# Fitting a minibinder to a cyanobacterial EF-hand protein

The binder covers a mostly helical surface of its target, an EF-hand domain-containing protein from Cyanobacteriota. Leucines, valines, an isoleucine and a tyrosine lie there among polar and charged side chains, many of them acidic.

Target sequence: MTPEDFLSSSAWIVRMKTYFKLMDVNGDGVLSLSDYETIADRFVKLQGNSSNYEVIRTLFHDLFQYIIAGGGAVDANTMIGEEEFITNAAKAVTVLESSLEVGRQKNEVFFDLIDTDDSGQISREEYRKYLAIYSGEDQPERADKAFNSLDTDGDGSITRAEFIEGHMGYWFTLPSDQTDGPLPYGSLIDA

Starting binder, 63 residues: QSRLEEYEPVVVKTKSGEKVKISDLSDEEKEELEELYDEYSDSDDPFGKLLFLFKMIRFIKNR

In silico complex, binder last:
Amino acid sequence: MTPEDFLSSSAWIVRMKTYFKLMDVNGDGVLSLSDYETIADRFVKLQGNSSNYEVIRTLFHDLFQYIIAGGGAVDANTMIGEEEFITNAAKAVTVLESSLEVGRQKNEVFFDLIDTDDSGQISREEYRKYLAIYSGEDQPERADKAFNSLDTDGDGSITRAEFIEGHMGYWFTLPSDQTDGPLPYGSLIDA
Amino acid sequence: QSRLEEYEPVVVKTKSGEKVKISDLSDEEKEELEELYDEYSDSDDPFGKLLFLFKMIRFIKNR
């Protein structure tokens, strides 16, 4: 698959717009290091573990640089609009062997950060707290929609495999229609 | 100079609950991380540095 295959999928683009809007924590229509630093600070604060401070800030800085901004040097003045983000994402998901491995490893790390009691599963409350990091407030309807889409056997928890497969499916697959596939970030925005 | 210097601020909590940074690692563990660095971060891969970061975190988490 090529970047043009993804950019021609309206269903995939709606997923990318949904993600962009969630990450735009100040609502100014662009993504910046400031948005990602805000998300990182919330992650540290809500997880209640200051030993993760530097790892979380480094993760979000590098995610911004390599996934959002396309890999070039970034600074406080770097601002990425929605169209540029979607173009960068389409290119990123089509560097096949490398991007698939990045996606898997990223989701392994994030699963561990969310699974704060190391139970090997993510509870509904843990996932709800996780999504609240991006929105800045508790959004139980968004969180329940996302959780239910990932908890495929309905047993009230998300396994590592379900978490990884759901997030990988959102980014790396072309949906057959706009209602199909996992919704790790909750309901899709209107197109 | 260590190629891992930029990651010195990073602290990872292991499965046993120990808080570990690169300076806490054995010489053998540091050698393994430098091999990962050579394989991923010092490569032509456009995501090599990001891959190394994730693999380093998981390596330390699972020590």

All structures and binding outcomes here are computed, not measured. Each step makes one or more swaps in the parent, the best binder so far.

## L50M

L50, on binder helix 2, rests against target D62, L63, Y66, I67 and V102. Does predicted binding rise after L50M?

No, it falls, and the parent stays. Methionine keeps the other partners but loses target V102, suggesting that branched leucine fills this site better.

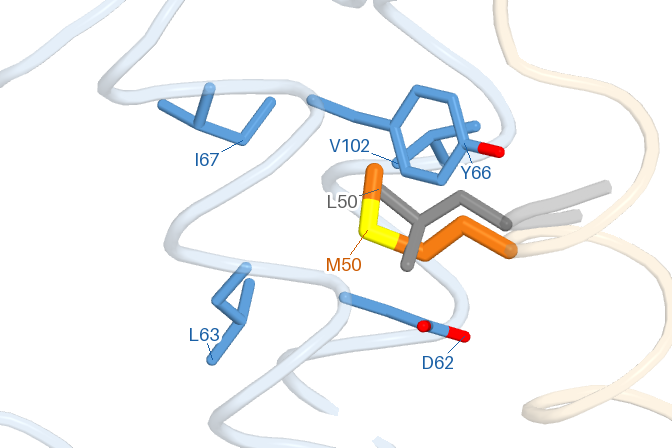
L50M, with the old side chain gray, the new one orange, and target D62, L63, Y66, I67 and V102 blue. These views use one predicted model apiece and draw its polar contacts as dashes; some don't hold up in repeat predictions, and the text doesn't count them.

## F47Y

From a binder loop, F47 touches target I67, A92, V95 and V102. Does F47Y hurt or help modelled binding?

Neither, so F47 remains. Tyrosine trades target V102 for Y66, perhaps an even exchange.

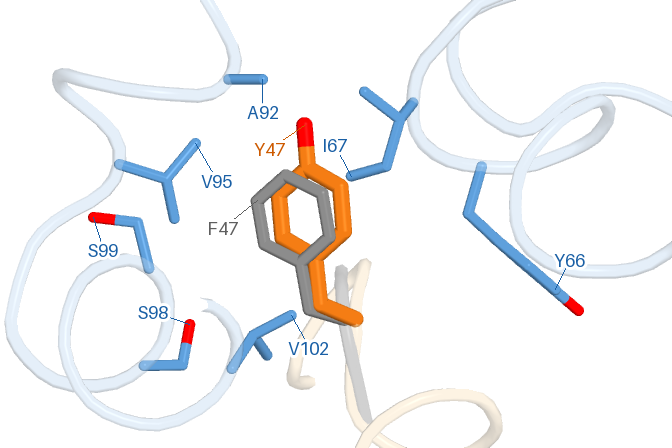
F47Y beside target Y66, I67, A92, V95 and V102.

## L50W

Binder L50 nestles among target D62, L63, Y66, I67 and V102. Is L50W predicted to outperform the parent?

No, it underperforms badly and is dropped. No reliable bound arrangement emerges, plausibly because tryptophan is too bulky for the site.

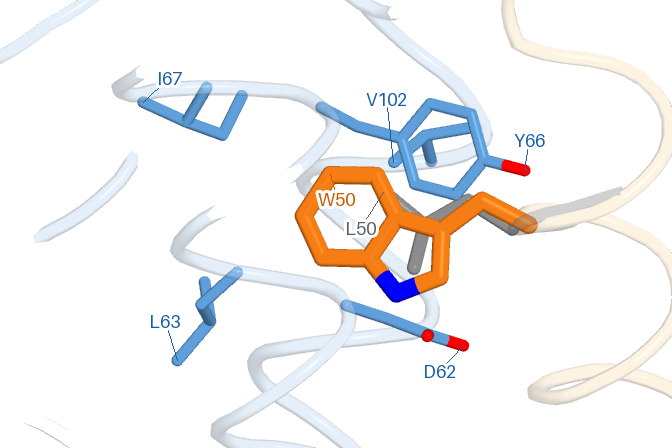
L50W with target D62, L63, Y66, I67 and V102.

## D45S+K49I+L50I+L51H

Binder loop residue D45 hydrogen-bonds to target S98. On helix 2, K49 meets target Y66, L50 the patch around L63, and L51 target E101, V102 and Q105. Does computed binding rise after D45S+K49I+L50I+L51H?

No, it falls, and the parent stands. I49 keeps target Y66, but S45 only grazes S98, I50 loses I67 and V102, and H51 loses Q105. Poorer packing may be responsible, though no swap is isolated.

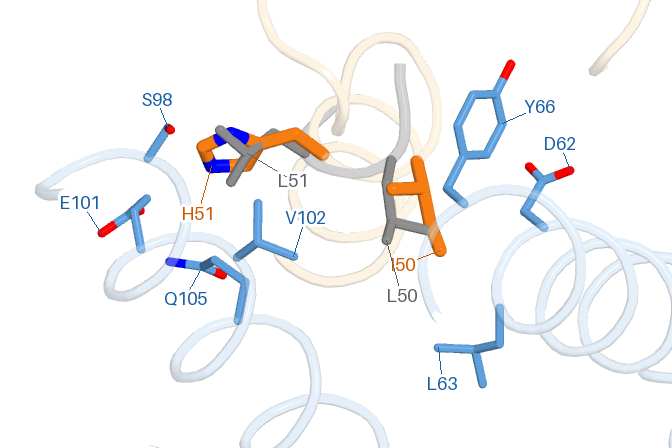
L50I and L51H near target L63, Y66, E101, V102 and Q105.

## V10K+K13T+L50K+K55M

Binder loop residue V10 touches target V55, while K13 on strand 1 brushes target N49 and N52. On helix 2, L50 occupies its largely nonpolar site and K55 forms a salt bridge with target E101. Does V10K+K13T+L50K+K55M hurt or help predicted binding?

It hurts greatly and is discarded. The complex cannot be modelled with confidence. Burying lysine's charge at position 50 is a plausible cause, but the other swaps may contribute.

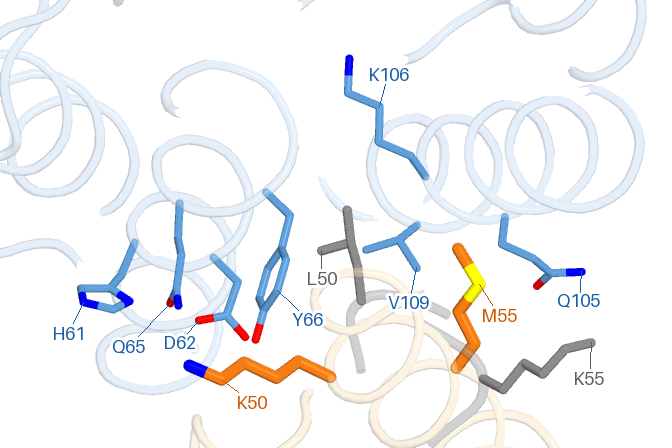
L50K and K55M laid onto the parent's pose, near target D62, Y66, Q105 and K106.

## F47M

Binder F47 lays its ring against target I67, A92, V95 and V102. Is F47M expected to bind better than the parent?

No, the two are on par, and F47 stays. Methionine retains only target I67 and V102, so a flexible nonpolar chain apparently can stand in for the ring.

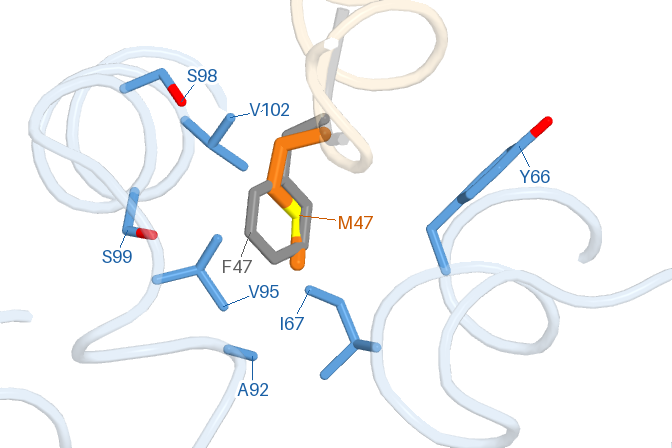
F47M beside target I67, A92, V95 and V102.

## F54L

F54, on binder helix 2, contacts target L59, L63, Q105, K106 and V109. Does modelled binding rise after F54L?

Yes, it rises, and this becomes the parent. Leucine gives up target L59 and L63 but gains V102, while binder F47 adds target Y66 and S99. The smaller side chain may let the helix and neighbouring loop settle more snugly.

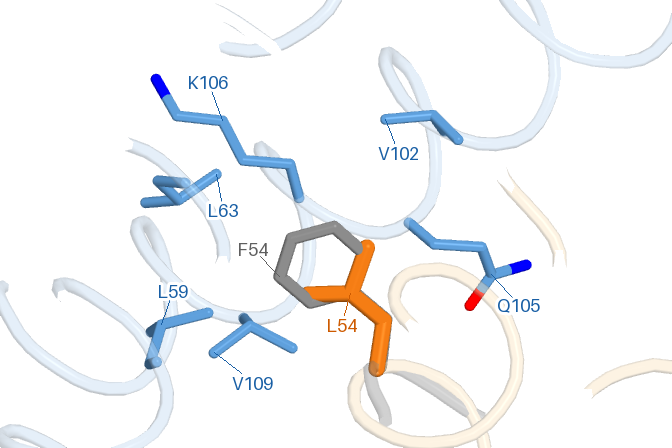
F54L among target L59, L63, V102, Q105, K106 and V109.

## V10H

The binder's loop residue V10 leans on target V55. Does V10H hurt or help predicted binding?

It helps, and joins F54L in the parent. Histidine keeps target V55, reaches E54 and T58, and hydrogen-bonds to T58. Its ring probably suits this partly polar patch because it can both pack and bond.

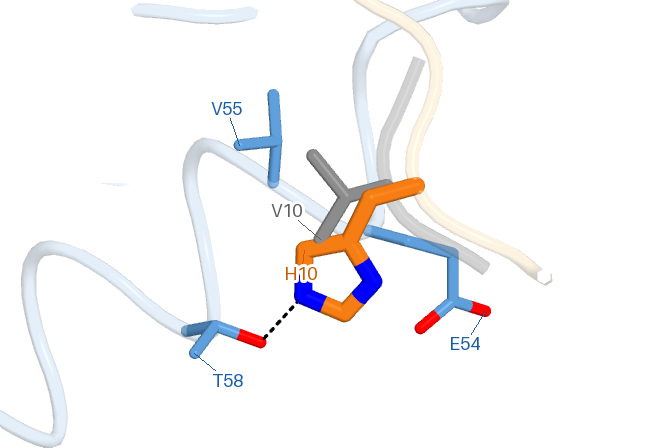
V10H with target E54, V55 and T58.

## K49M+L53F+R58K+K61N

Along binder helix 2, K49 touches target Y66, and L53 touches target T58, L59 and D62. R58 engages target Q105, E108 and V109, and K61 target D112 and D118. Is K49M+L53F+R58K+K61N predicted to outperform the parent?

No, it does far worse and is set aside. M49 scarcely reaches target Y66, F53 trades D62 for V55, and K58 keeps only the E108 salt bridge. N61 hydrogen-bonds to target D112 but loses the D118 bridge. These losses may add up, with no single culprit established.

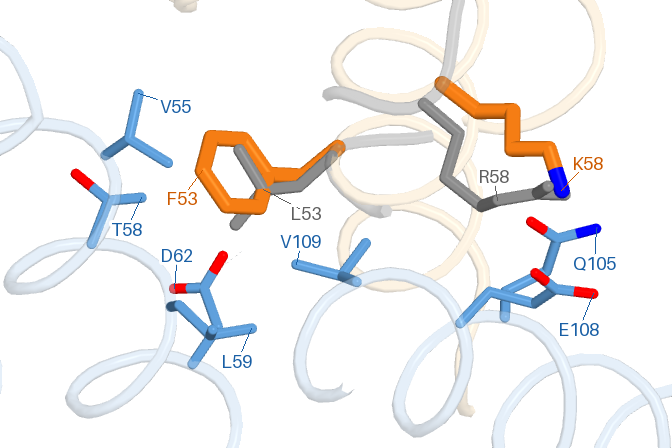
L53F and R58K near target V55, T58, L59, Q105 and E108.

## P9I

Binder loop residue P9 just skims target E54. Does computed binding rise after P9I?

No, it falls, so proline stays. Isoleucine contacts target E54, V55 and T58, but binder H10 loses its hold on T58, and binder K61 its bridge to target D118. Rigid proline may help position the neighbouring histidine.

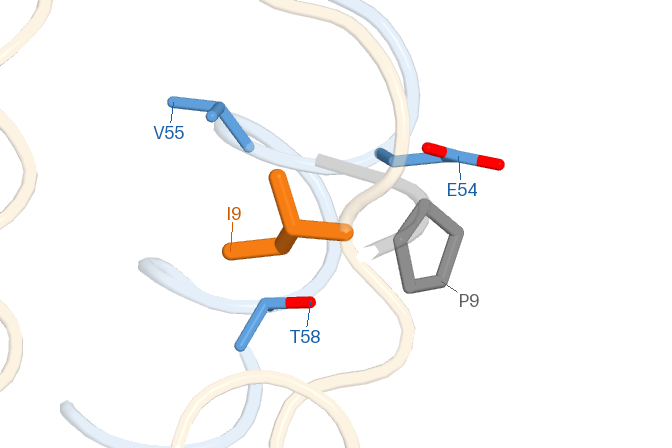
P9I beside target E54, V55 and T58.

## K61R

Late in binder helix 2, K61 touches target D112 and pairs with D118. Does K61R hurt or help modelled binding?

Neither, and the parent is unchanged. Arginine forms salt bridges with both aspartates, but lysine's positive charge may already suffice.

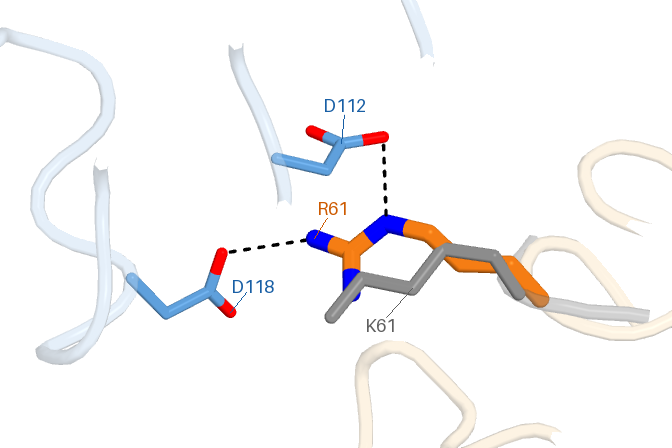
K61R with target D112 and D118.

## L51M

L51, on binder helix 2, lies against target E101 and V102. Is L51M expected to outperform the parent?

No, it performs about equally and is not kept. Methionine adds target Q105 while binder L54 loses target V102, changes that may cancel.

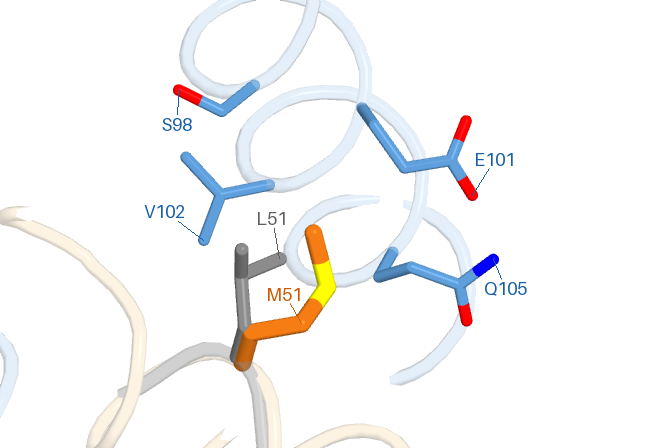
L51M near target S98, E101, V102 and Q105.

## K19Y+L50I+F52I+R58E

K19, on binder strand 2, touches target S51. On helix 2, L50 fills the site around target L63, F52 has no stable target partner, and R58 bonds to target Q105 and E108. Does predicted binding rise after K19Y+L50I+F52I+R58E?

No, it falls, and the parent holds. The binder shifts, and its H10 loses target V55 and T58. Y19 and I52 make no lasting contact, I50 loses target D62, and E58 forfeits arginine's bonds and sits near target D112. Charge repulsion may contribute, though the swaps cannot be separated.

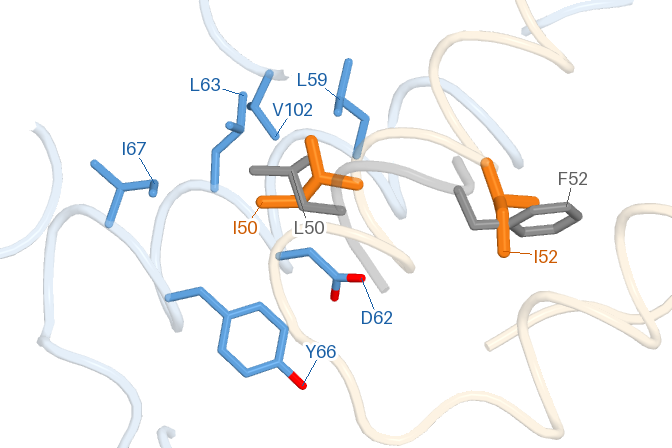
L50I and F52I with target D62, L63, Y66, I67 and V102.

## R58L

Binder R58 hydrogen-bonds to target Q105, pairs with E108 and touches V109, but lies near the target's positive R160. Does R58L hurt or help computed binding?

Neither, so the parent keeps arginine. Leucine rests on target Q105, E108 and V109. Packing and relief from repulsion may offset the lost polar bonds.

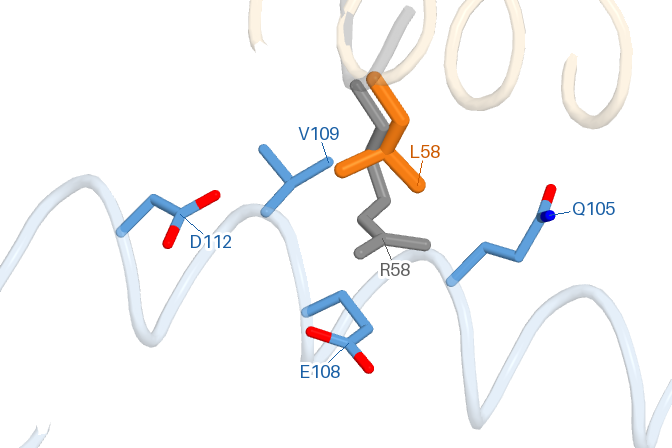
R58L beside target Q105, E108, V109 and D112.

## L50E

Binder L50 still contacts target D62, L63, Y66, I67 and V102. Is L50E predicted to bind better than the parent?

No, it underperforms and is dropped. Glutamate gains a salt bridge to target K106 but loses L63 and I67. The ion pair apparently cannot repay the lost nonpolar packing.

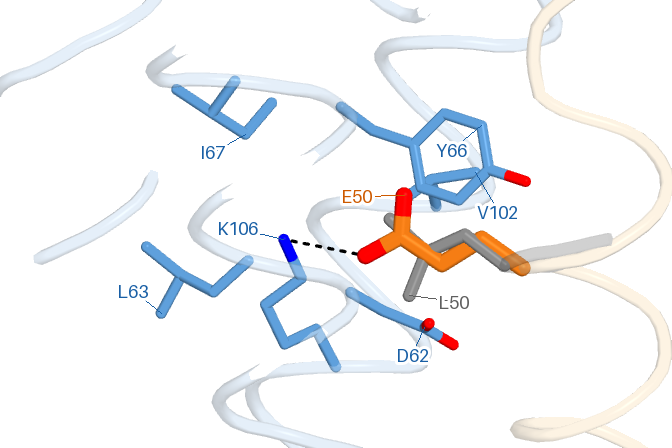
L50E among target D62, L63, Y66, I67, V102 and K106.

## K19S

On binder strand 2, K19 rests against target S51. Does modelled binding rise after K19S?

No, it stays flat, and lysine remains. Serine hydrogen-bonds to target S51, seemingly replacing one modest contact with another.

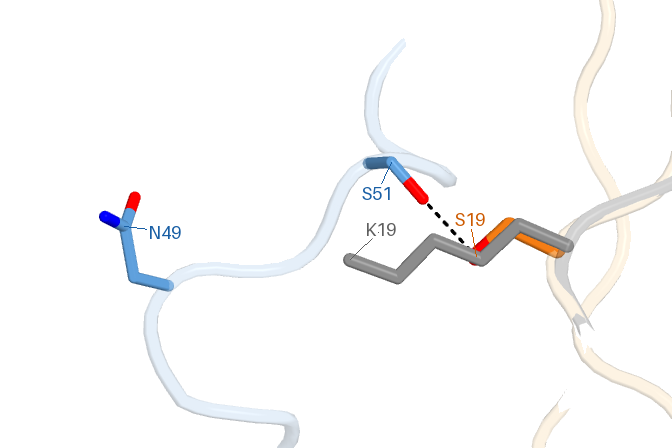
K19S with target N49 and S51.

## D45T+L51E+K55Y+I57E

Binder D45 hydrogen-bonds to target S98. Along helix 2, L51 meets target E101 and V102, K55 target E101 and Q105, and I57 target V55 and V109. Does D45T+L51E+K55Y+I57E hurt or help predicted binding?

It hurts severely and is not kept. No trustworthy placement is found. Replacing nonpolar residues with glutamates against an acidic surface is a likely problem, though neither swap is tested alone.

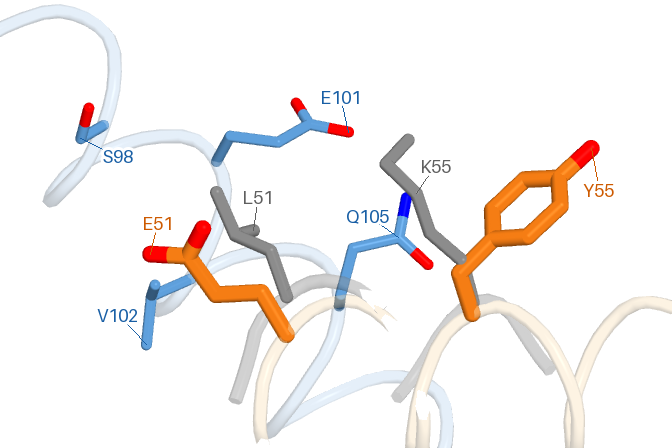
L51E and K55Y laid onto the parent's pose, near target S98, E101, V102 and Q105.

## I22V+L53V+R58L+K61R

Binder loop residue I22 has no consistent target contact, while L53 touches target T58, L59 and D62. R58 bonds to target Q105 and E108, and K61 to target D118. Is I22V+L53V+R58L+K61R expected to outperform the parent?

Yes, it does, and becomes the parent. V22 still lacks a partner, V53 keeps only target T58, and binder L54 gains target L59. L58 lies on target Q105, E108 and V109, and R61 bridges D112 and D118. Since R58L and K61R are each neutral alone, the gain presumably involves the other swaps or the combination. Smaller V53 may make room for L54.

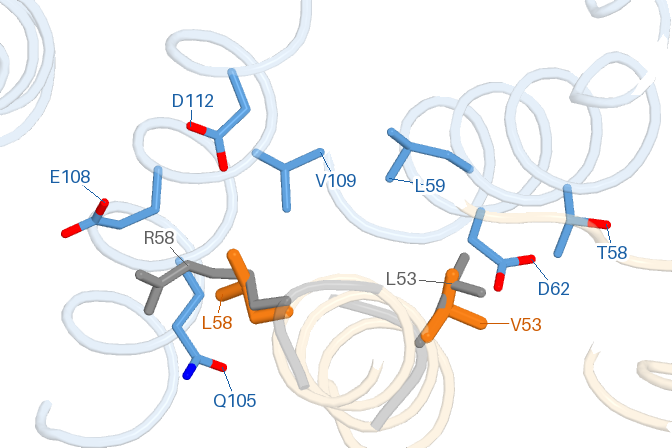
R58L and L53V near target T58, L59, Q105, E108 and V109.

## V10H+I22V+L53V+F54L+R58L+K61R

The best design carries these swaps. It is predicted to bind far better than the start, and its interface is modelled with confidence.

Final sequence: QSRLEEYEPHVVKTKSGEKVKVSDLSDEEKEELEELYDEYSDSDDPFGKLLFVLKMILFIRNR

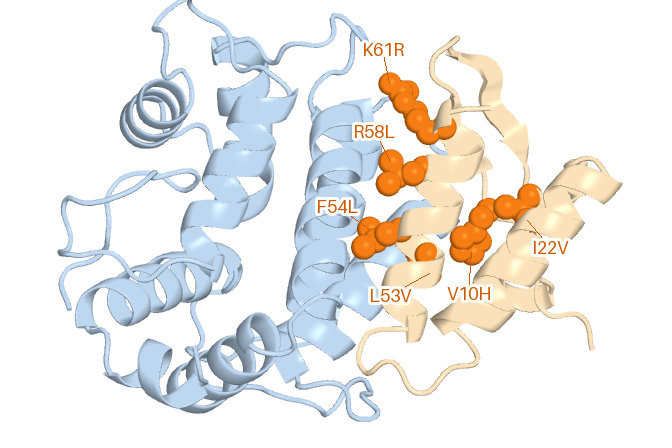
The final complex, with the target pale blue, the binder pale orange, and side chains that differ from the start as orange spheres.

What does this target want from a binder? The predictions favor a nonpolar face on helix 2 and the loop before it. Leucine at binder position 50, against target L63, Y66, I67 and V102, beats methionine, tryptophan and glutamate. At 54, leucine beats phenylalanine. Position 47 accepts phenylalanine, tyrosine or methionine, and 51 leucine or methionine, while V53 and I57 complete the face.

Around that core, the predictions favor histidine at 10 to bond with target T58, with proline kept at 9. Lysine or arginine at 61 suits target D112 and D118, and 58 takes arginine or leucine. The best design also retains binder D45 and K55, opposite target S98 and E101.

The predictions argue against great bulk or charge at 50 and, less certainly because those swaps come in groups, against glutamate at 51, 57 or 58. They also caution against adding contacts at one position at the expense of a neighbour's.